# A nanobody against a Schitoviridae Holliday junction resolvase

The target is a Holliday junction resolvase from the phage family Schitoviridae, a type of enzyme that cuts four-way DNA junctions. The binding site spans a helix and neighbouring strands, where hydrophobic side chains lie among charged ones.

Target sequence: MYKLIAPLRVHKSKAKLLSLNLNAYRNEHHMSLNNAKANFKKIMEEQIRALPKFSKVHLTYVFYPGTKHLSDVGNACTIVDKFFADALVELGKLPDDNYLYIPELVFRMGSIDRENPRVEIFIKEID

Starting nanobody (VHH): EVQLVESGGGLVQPGGSLTLSCAASGFIRRIPEMAWYRQAPGKKRELVAGIDSGQGTFYADSVKGRFTISRDNAKNSVYLQMNSLRAEDTAVYYCAANIFYEEDGKFRMYWGQGTLVTVSS

Predicted starting complex, target first:
Amino acid sequence: MYKLIAPLRVHKSKAKLLSLNLNAYRNEHHMSLNNAKANFKKIMEEQIRALPKFSKVHLTYVFYPGTKHLSDVGNACTIVDKFFADALVELGKLPDDNYLYIPELVFRMGSIDRENPRVEIFIKEID
Amino acid sequence: EVQLVESGGGLVQPGGSLTLSCAASGFIRRIPEMAWYRQAPGKKRELVAGIDSGQGTFYADSVKGRFTISRDNAKNSVYLQMNSLRAEDTAVYYCAANIFYEEDGKFRMYWGQGTLVTVSS
């Protein structure tokens, strides 16, 4: 079992942030999404590099929103998952992100945390 | 510079108890999360327990009900109370901190040097 912490927002440009949720993703320009993905990977890099190489994993995402403005956990976790799975593969920790290598994803609601809004990512290696 | 120092490891019989401590120094601000990992000989390092700044806790399934993580924010310290110890709990135990640095825009991970726990008859 391994645990990482992911942000809920990343820079999409020098001055602007992208919220990592499905609504923001769908409404965003393709170049800004590429920047946001690269910035997400940079933010996560040291945590990911500390991981061993995996052959097959289960991933659990636990959402800790900063406010009571509710969105469903799937809407909030889907983009974090997309960027995180890509970063795992790009940094050589997983061969690919299809169902052969990630057969199970769990999105779970945590609690509201105004001091530290985040997504917690749990990795369980499956033999 | 951030430093993490573990203590409290040692030799204990099965069914025994130990308390591990991790003292953190060199931090500029509060640490949002601290955790205990362990590495048994020939195995990968694995998460044992974690605690956030708000007393939220996590435990690996293999230690639930036997281990308790706690923190003392005034001392910048984290504790792992280990009860009902088993031979499979034998490992080097590492304290870890995961800190977001705004100037770098990155999470950075810090590790202690480890403390050995041996559970043997």

Residues are numbered sequentially along each chain, not by an antibody scheme. All structures and effects on binding come from computation rather than experiment.

At the start, the binder's CDR3 loop meets target Ile5 and the helix bearing Ile43, Glu46 and Gln47. Glu33 in CDR1 and Asp52 in CDR2 form salt bridges with target Lys3 and Arg118, respectively, and the framework adds backbone hydrogen bonds. Each candidate is built on, and compared with, the best design so far, called the incumbent.

## CDR3 along the helix and strands

The first candidate carries Met109→His in CDR3 and ranks far lower than the starting design. Methionine lies against target Gln47 and makes a backbone hydrogen bond to Glu46, whereas the histidine version cannot be placed reliably. A rigid, polar ring may fit poorly where a flexible chain lay.

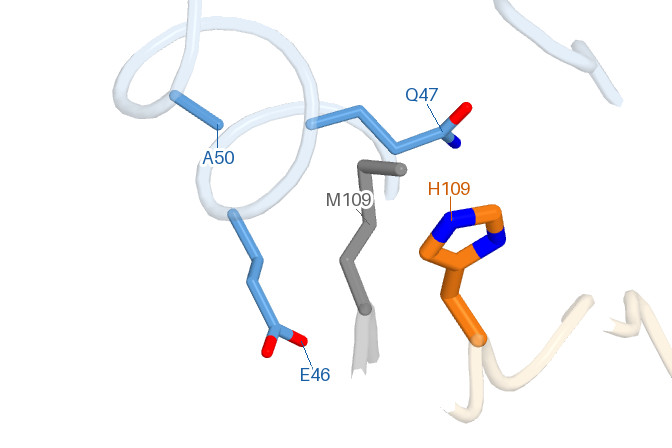
Met109→His near target Glu46, Gln47 and Ala50, with the old side chain gray, the new one orange and target residues blue. The close-ups each come from a single predicted structure, whose polar contacts are dashed; a bond that most other predictions lack is treated as absent in the text.

With Gly105→Arg, the nanobody is expected to be a much stronger binder. Glycine only grazes target Ile43, but arginine hydrogen-bonds to the backbone of target Arg9 and rests against His11. Its length and hydrogen-bond donors seem to bring another strand within reach. This candidate becomes the incumbent.

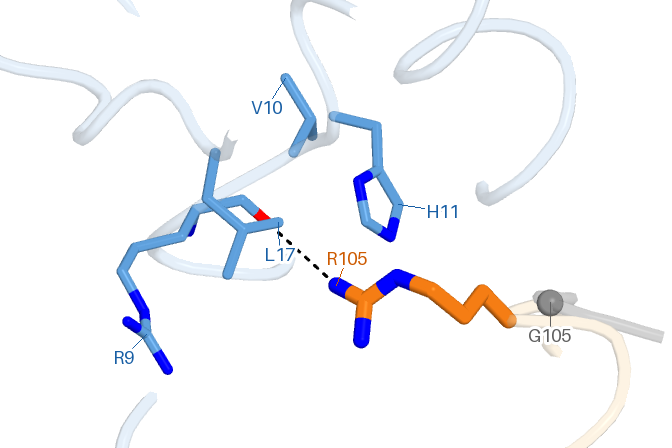
Gly105→Arg beside target Arg9, Val10, His11 and Leu17.

Changing that position again, Arg105→Thr, gives a candidate that ranks far lower. Threonine settles against target Ile43 and gives up both strand contacts, probably because it is too short to reach them. Arg105 stays.

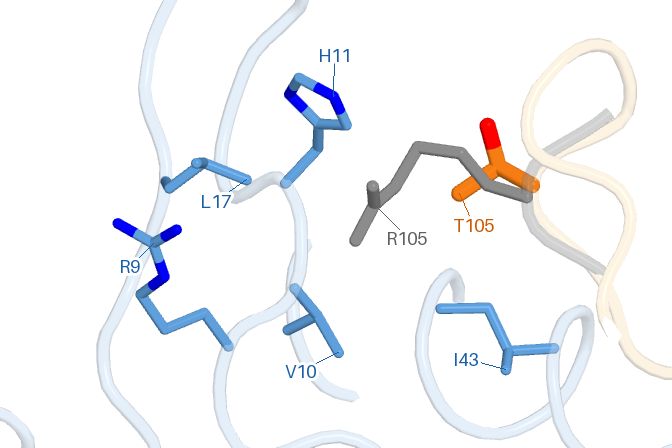
Arg105→Thr with target Arg9, His11 and Ile43.

Together, Asn98→Leu and Met109→Leu in CDR3 rank higher, and both are carried forward. Leu98 loses asparagine's hydrogen bond to target Gln47 but still lies against that residue and adds contact with Ile5. Leu109 keeps the backbone bond to target Glu46 without packing on Gln47, while framework Tyr37 gains contact with target Tyr2. Covering hydrophobic Ile5 is a plausible benefit, though neither change is tested alone.

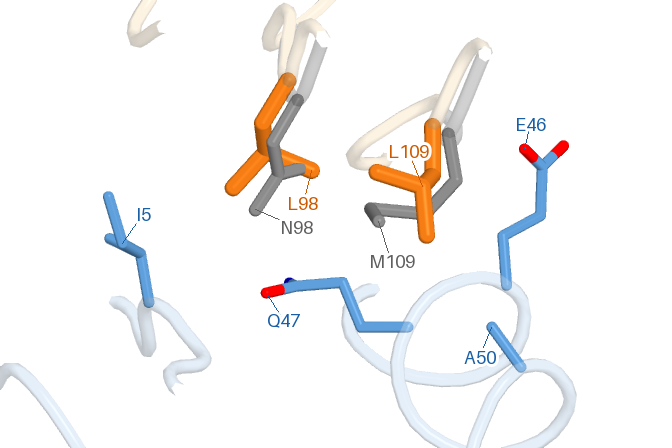
Asn98→Leu and Met109→Leu among target Ile5, Glu46, Gln47 and Ala50.

## CDR1 and the polar contacts across the loops

A candidate combining Ile31→Pro and Glu33→Leu in CDR1 with Leu109→Met is expected to be a much weaker binder. In the incumbent, Ile31 has no steady partner, and Glu33 now hydrogen-bonds to target Asn116, near the like-charged Glu120. Leucine cannot make that side-chain bond, and proline may distort the loop, but no dependable complex emerges to show which matters.

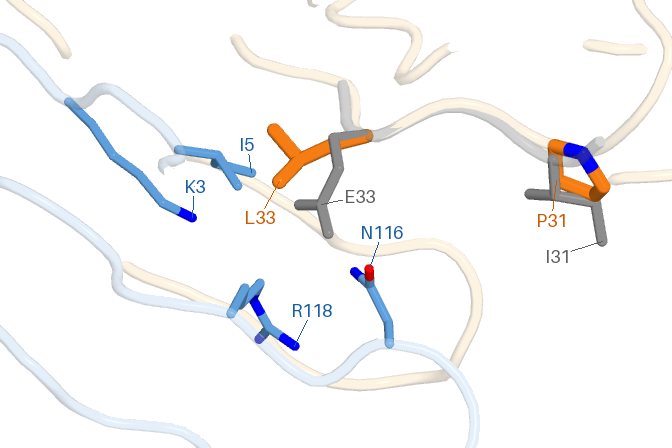
Glu33→Leu and Ile31→Pro laid onto the earlier design's pose, near target Lys3, Ile5, Asn116 and Arg118.

The CDR3 changes Arg105→Gln, Lys106→Glu and Arg108→Asn jointly rank far lower. Before them, Arg105 packs against and hydrogen-bonds to target His11, Lys106 brushes target Lys42 and Ile43, and Arg108 leans on target Glu46. Afterwards, the binder's placement is uncertain. Losing Arg105 could be enough, although removing three positive charges and adding a negative one may also contribute.

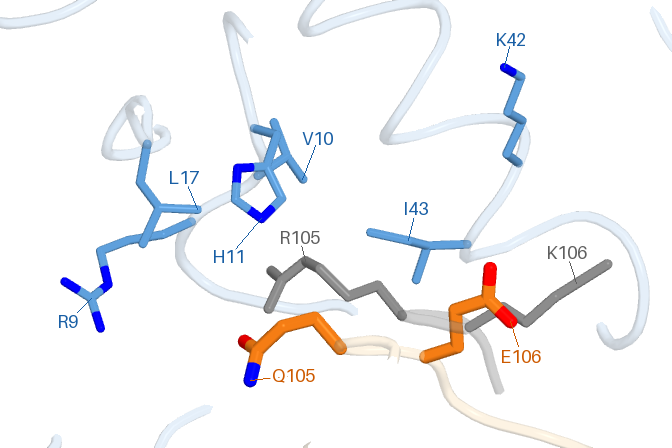
Arg105→Gln and Lys106→Glu with target Arg9, His11, Lys42 and Ile43.

Next come Glu33→Trp, Asp52→Val and Lys106→Phe, one in each CDR, and the result is expected to be a far weaker binder. The new hydrophobic side chains replace Glu33, the partner of target Asn116, and Asp52, which forms the salt bridge to target Arg118. No convincing bound arrangement is found. Lost polar bonds and added bulk are both possible causes.

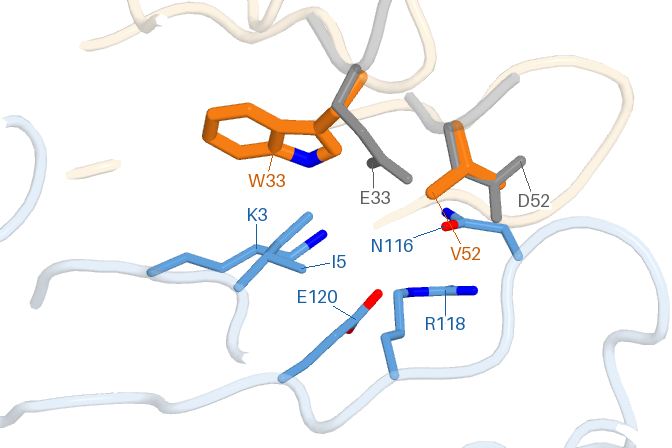
Glu33→Trp and Asp52→Val overlaid on the earlier design's pose, beside target Lys3, Asn116, Arg118 and Glu120.

On its own, Arg108→Thr in CDR3 ranks lower. Arginine lies along target Glu46, which threonine hardly reaches. Binder Lys106 picks up a salt bridge to that glutamate, and framework Leu47 gains contact with target Lys3, while binder Tyr37 leaves target Tyr2. These shifts apparently do not make up for a long, positive side chain beside the acid.

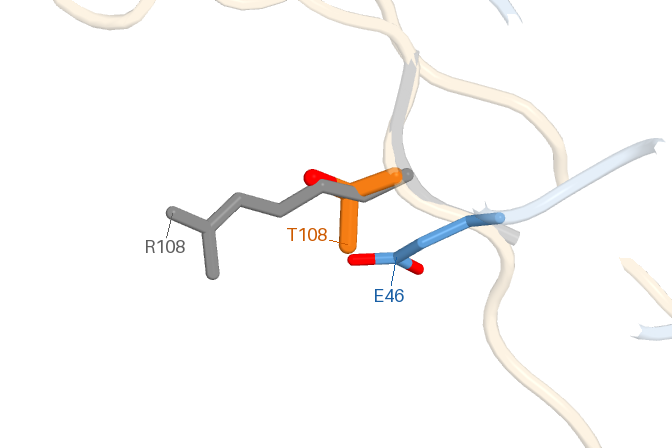
Arg108→Thr next to target Glu46.

The candidate with Arg29→Asp and Pro32→Leu in CDR1, plus Leu109→Met, ranks higher and takes over as incumbent. Position 29 has no steady target contact before or after, Leu32 just skims target Asn116, and Met109 recovers its packing against target Gln47.

Elsewhere, binder Glu33 comes to rest on target Lys3, and framework Asp61 forms a salt bridge with target Lys124. Binder Arg105 moves its hydrogen bond from target His11 to the Arg9 backbone, and binder Tyr37 loses contact with target Tyr2. The gain could come from methionine, from a reshaped CDR1, or from both.

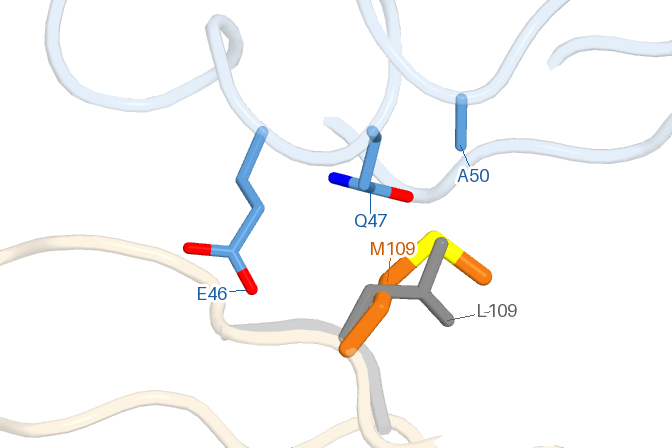
Leu109→Met beside target Glu46, Gln47 and Ala50.

## Around target Ile5 and Lys3

Pairing Lys106→Val with Phe107→Leu in CDR3 is expected to give a much weaker binder. Lys106 makes only glancing contact, but Phe107 nestles among target Ile5, Ile43, Met44 and Gln47 and shares a backbone hydrogen bond with Ile43. With both replaced, the nanobody has no well-defined position on the target.

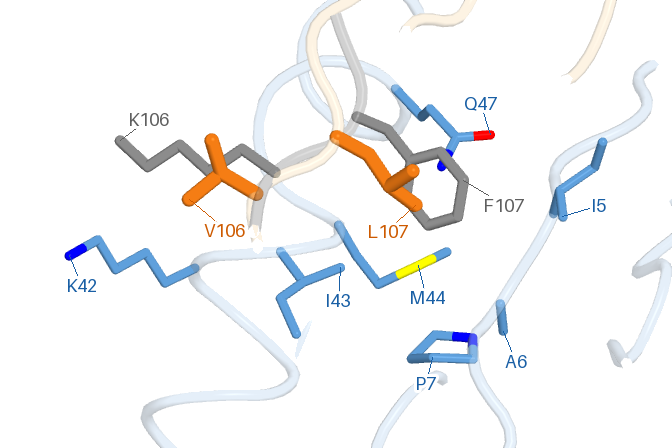
Lys106→Val and Phe107→Leu with target Ile5, Lys42, Ile43, Met44 and Gln47.

Phe107→Leu alone also ranks far lower. Again no reliable complex emerges, so this change is enough without the valine. Leucine is hydrophobic too, which suggests that the patch between strand and helix needs the size or flat face of the ring.

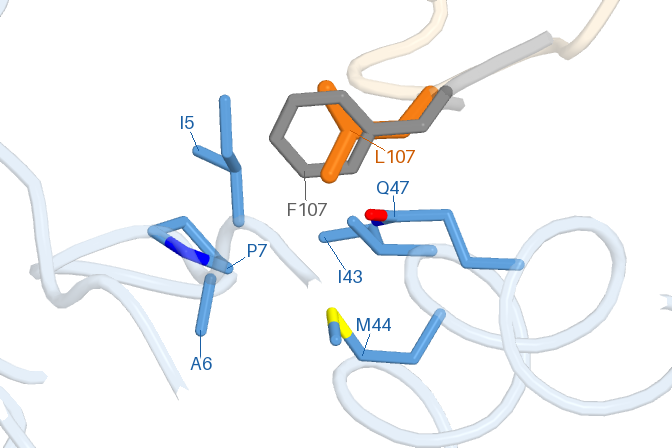
Phe107→Leu amid target Ile5, Ile43, Met44 and Gln47.

With Glu33→Asp and Arg105→Gly, the candidate is expected to be a weaker binder. The shorter aspartate retains the incumbent's salt bridge to target Lys3 but loses the packing against it, and no longer sits close to target Glu120. Glycine forfeits target Arg9 and His11. Earlier results make glycine the likely cost, leaving aspartate's own effect unresolved.

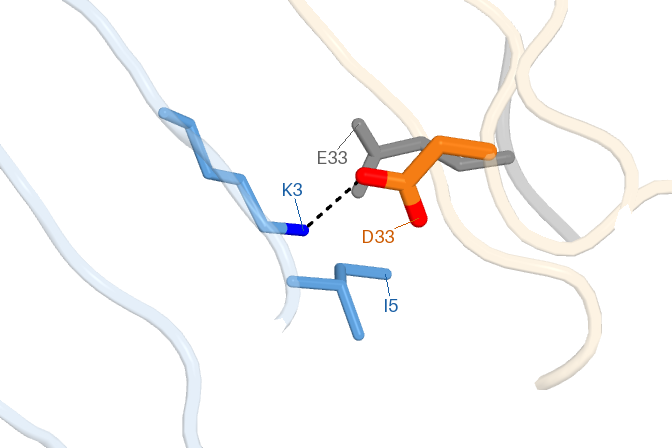
Glu33→Asp near target Lys3 and Ile5.

Introducing Phe107→Arg and Met109→Lys produces a candidate that ranks far lower. The original residues both pack against target Gln47, with the ring also covering Ile5, Ile43 and Met44. The new version cannot be positioned with confidence, plausibly because burying charge against this largely nonpolar surface is costly.

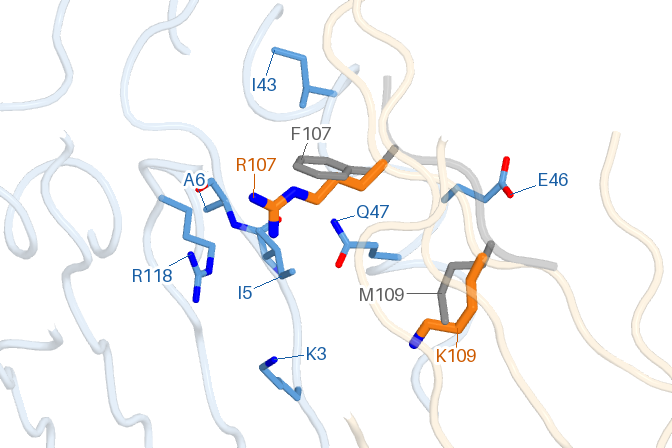
Phe107→Arg and Met109→Lys placed on the earlier design's pose, with target Ile5, Ile43, Glu46 and Gln47.

As a single change, Glu33→Leu is expected to make a much weaker binder. Glutamate both packs against target Lys3 and pairs with its charge, while leucine makes only faint contact with target Lys3 and Ile5. That pairing appears to be worth more than any relief from repulsion by target Glu120.

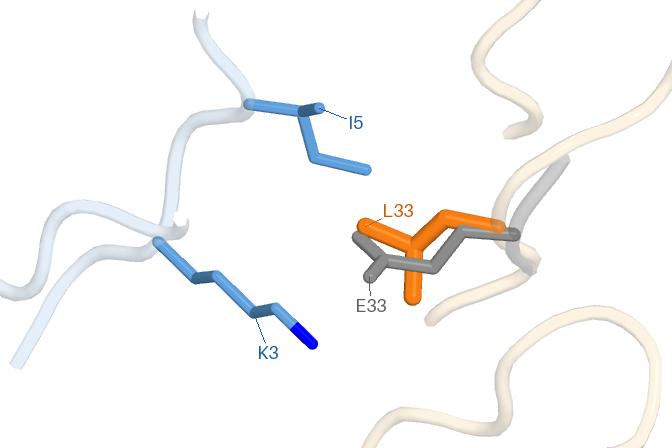
Glu33→Leu beside target Lys3 and Ile5.

Combining Glu33→Leu with Lys106→Val likewise ranks far below the incumbent. The charge that pairs with target Lys3 is removed, along with a lysine that lightly touches target Lys42 and Ile43, and the bound arrangement becomes uncertain. Leu33 could account for the drop, so valine's contribution is unknown.

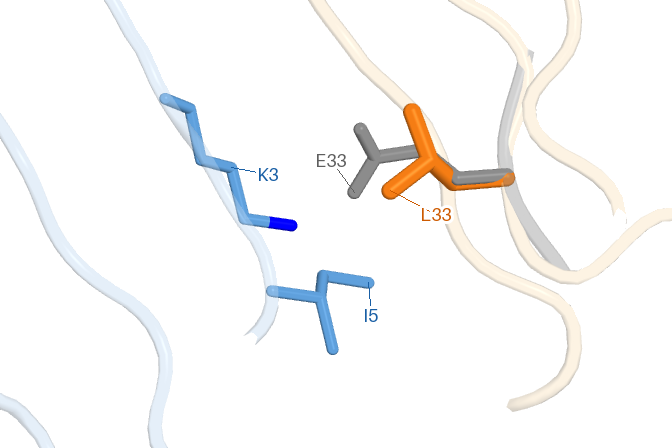
Glu33→Leu superimposed on the earlier design's pose, near target Lys3 and Ile5.

## The whole interface

The best design overall differs from the start by Arg29→Asp, Pro32→Leu, Asn98→Leu and Gly105→Arg, with position 109 back at methionine. It ranks far higher than the start, and its interface is predicted with confidence.

Final sequence: EVQLVESGGGLVQPGGSLTLSCAASGFIDRILEMAWYRQAPGKKRELVAGIDSGQGTFYADSVKGRFTISRDNAKNSVYLQMNSLRAEDTAVYYCAALIFYEEDRKFRMYWGQGTLVTVSS

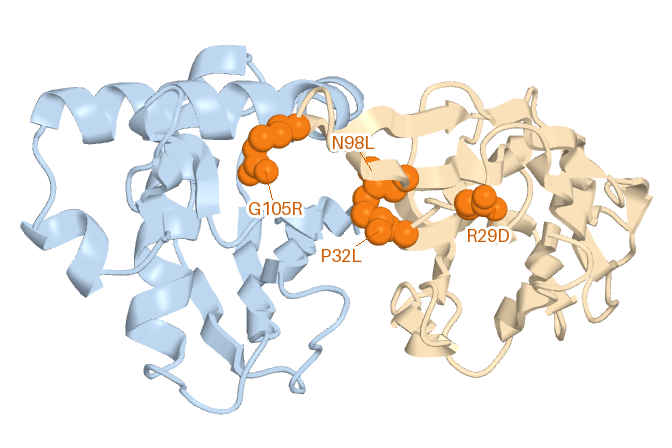
The final complex, with the target pale blue, the binder pale orange and side chains that differ from the start as orange spheres.

The predictions favor a CDR3 with an aromatic Phe107 between target Ile5 and the helix, and a long, hydrogen-bonding Arg105 reaching target Arg9 and His11. They also favor a positive Arg108 beside target Glu46. Nonpolar side chains appear to suit positions 98 (leucine) and 109 (methionine or leucine), although that evidence, like the evidence for Asp29 and Leu32, comes largely from combined changes.

On the strands, the preferred design sets acidic Glu33 against target Lys3 and keeps Asp52 paired with target Arg118. Binder Lys44, Arg45, Leu47, Phe58 and Asp61 also make contacts but are never varied. The predictions argue against shortening Arg105 or Arg108, replacing the Phe107 ring with a smaller or charged group, putting histidine at 109, or making position 33 hydrophobic.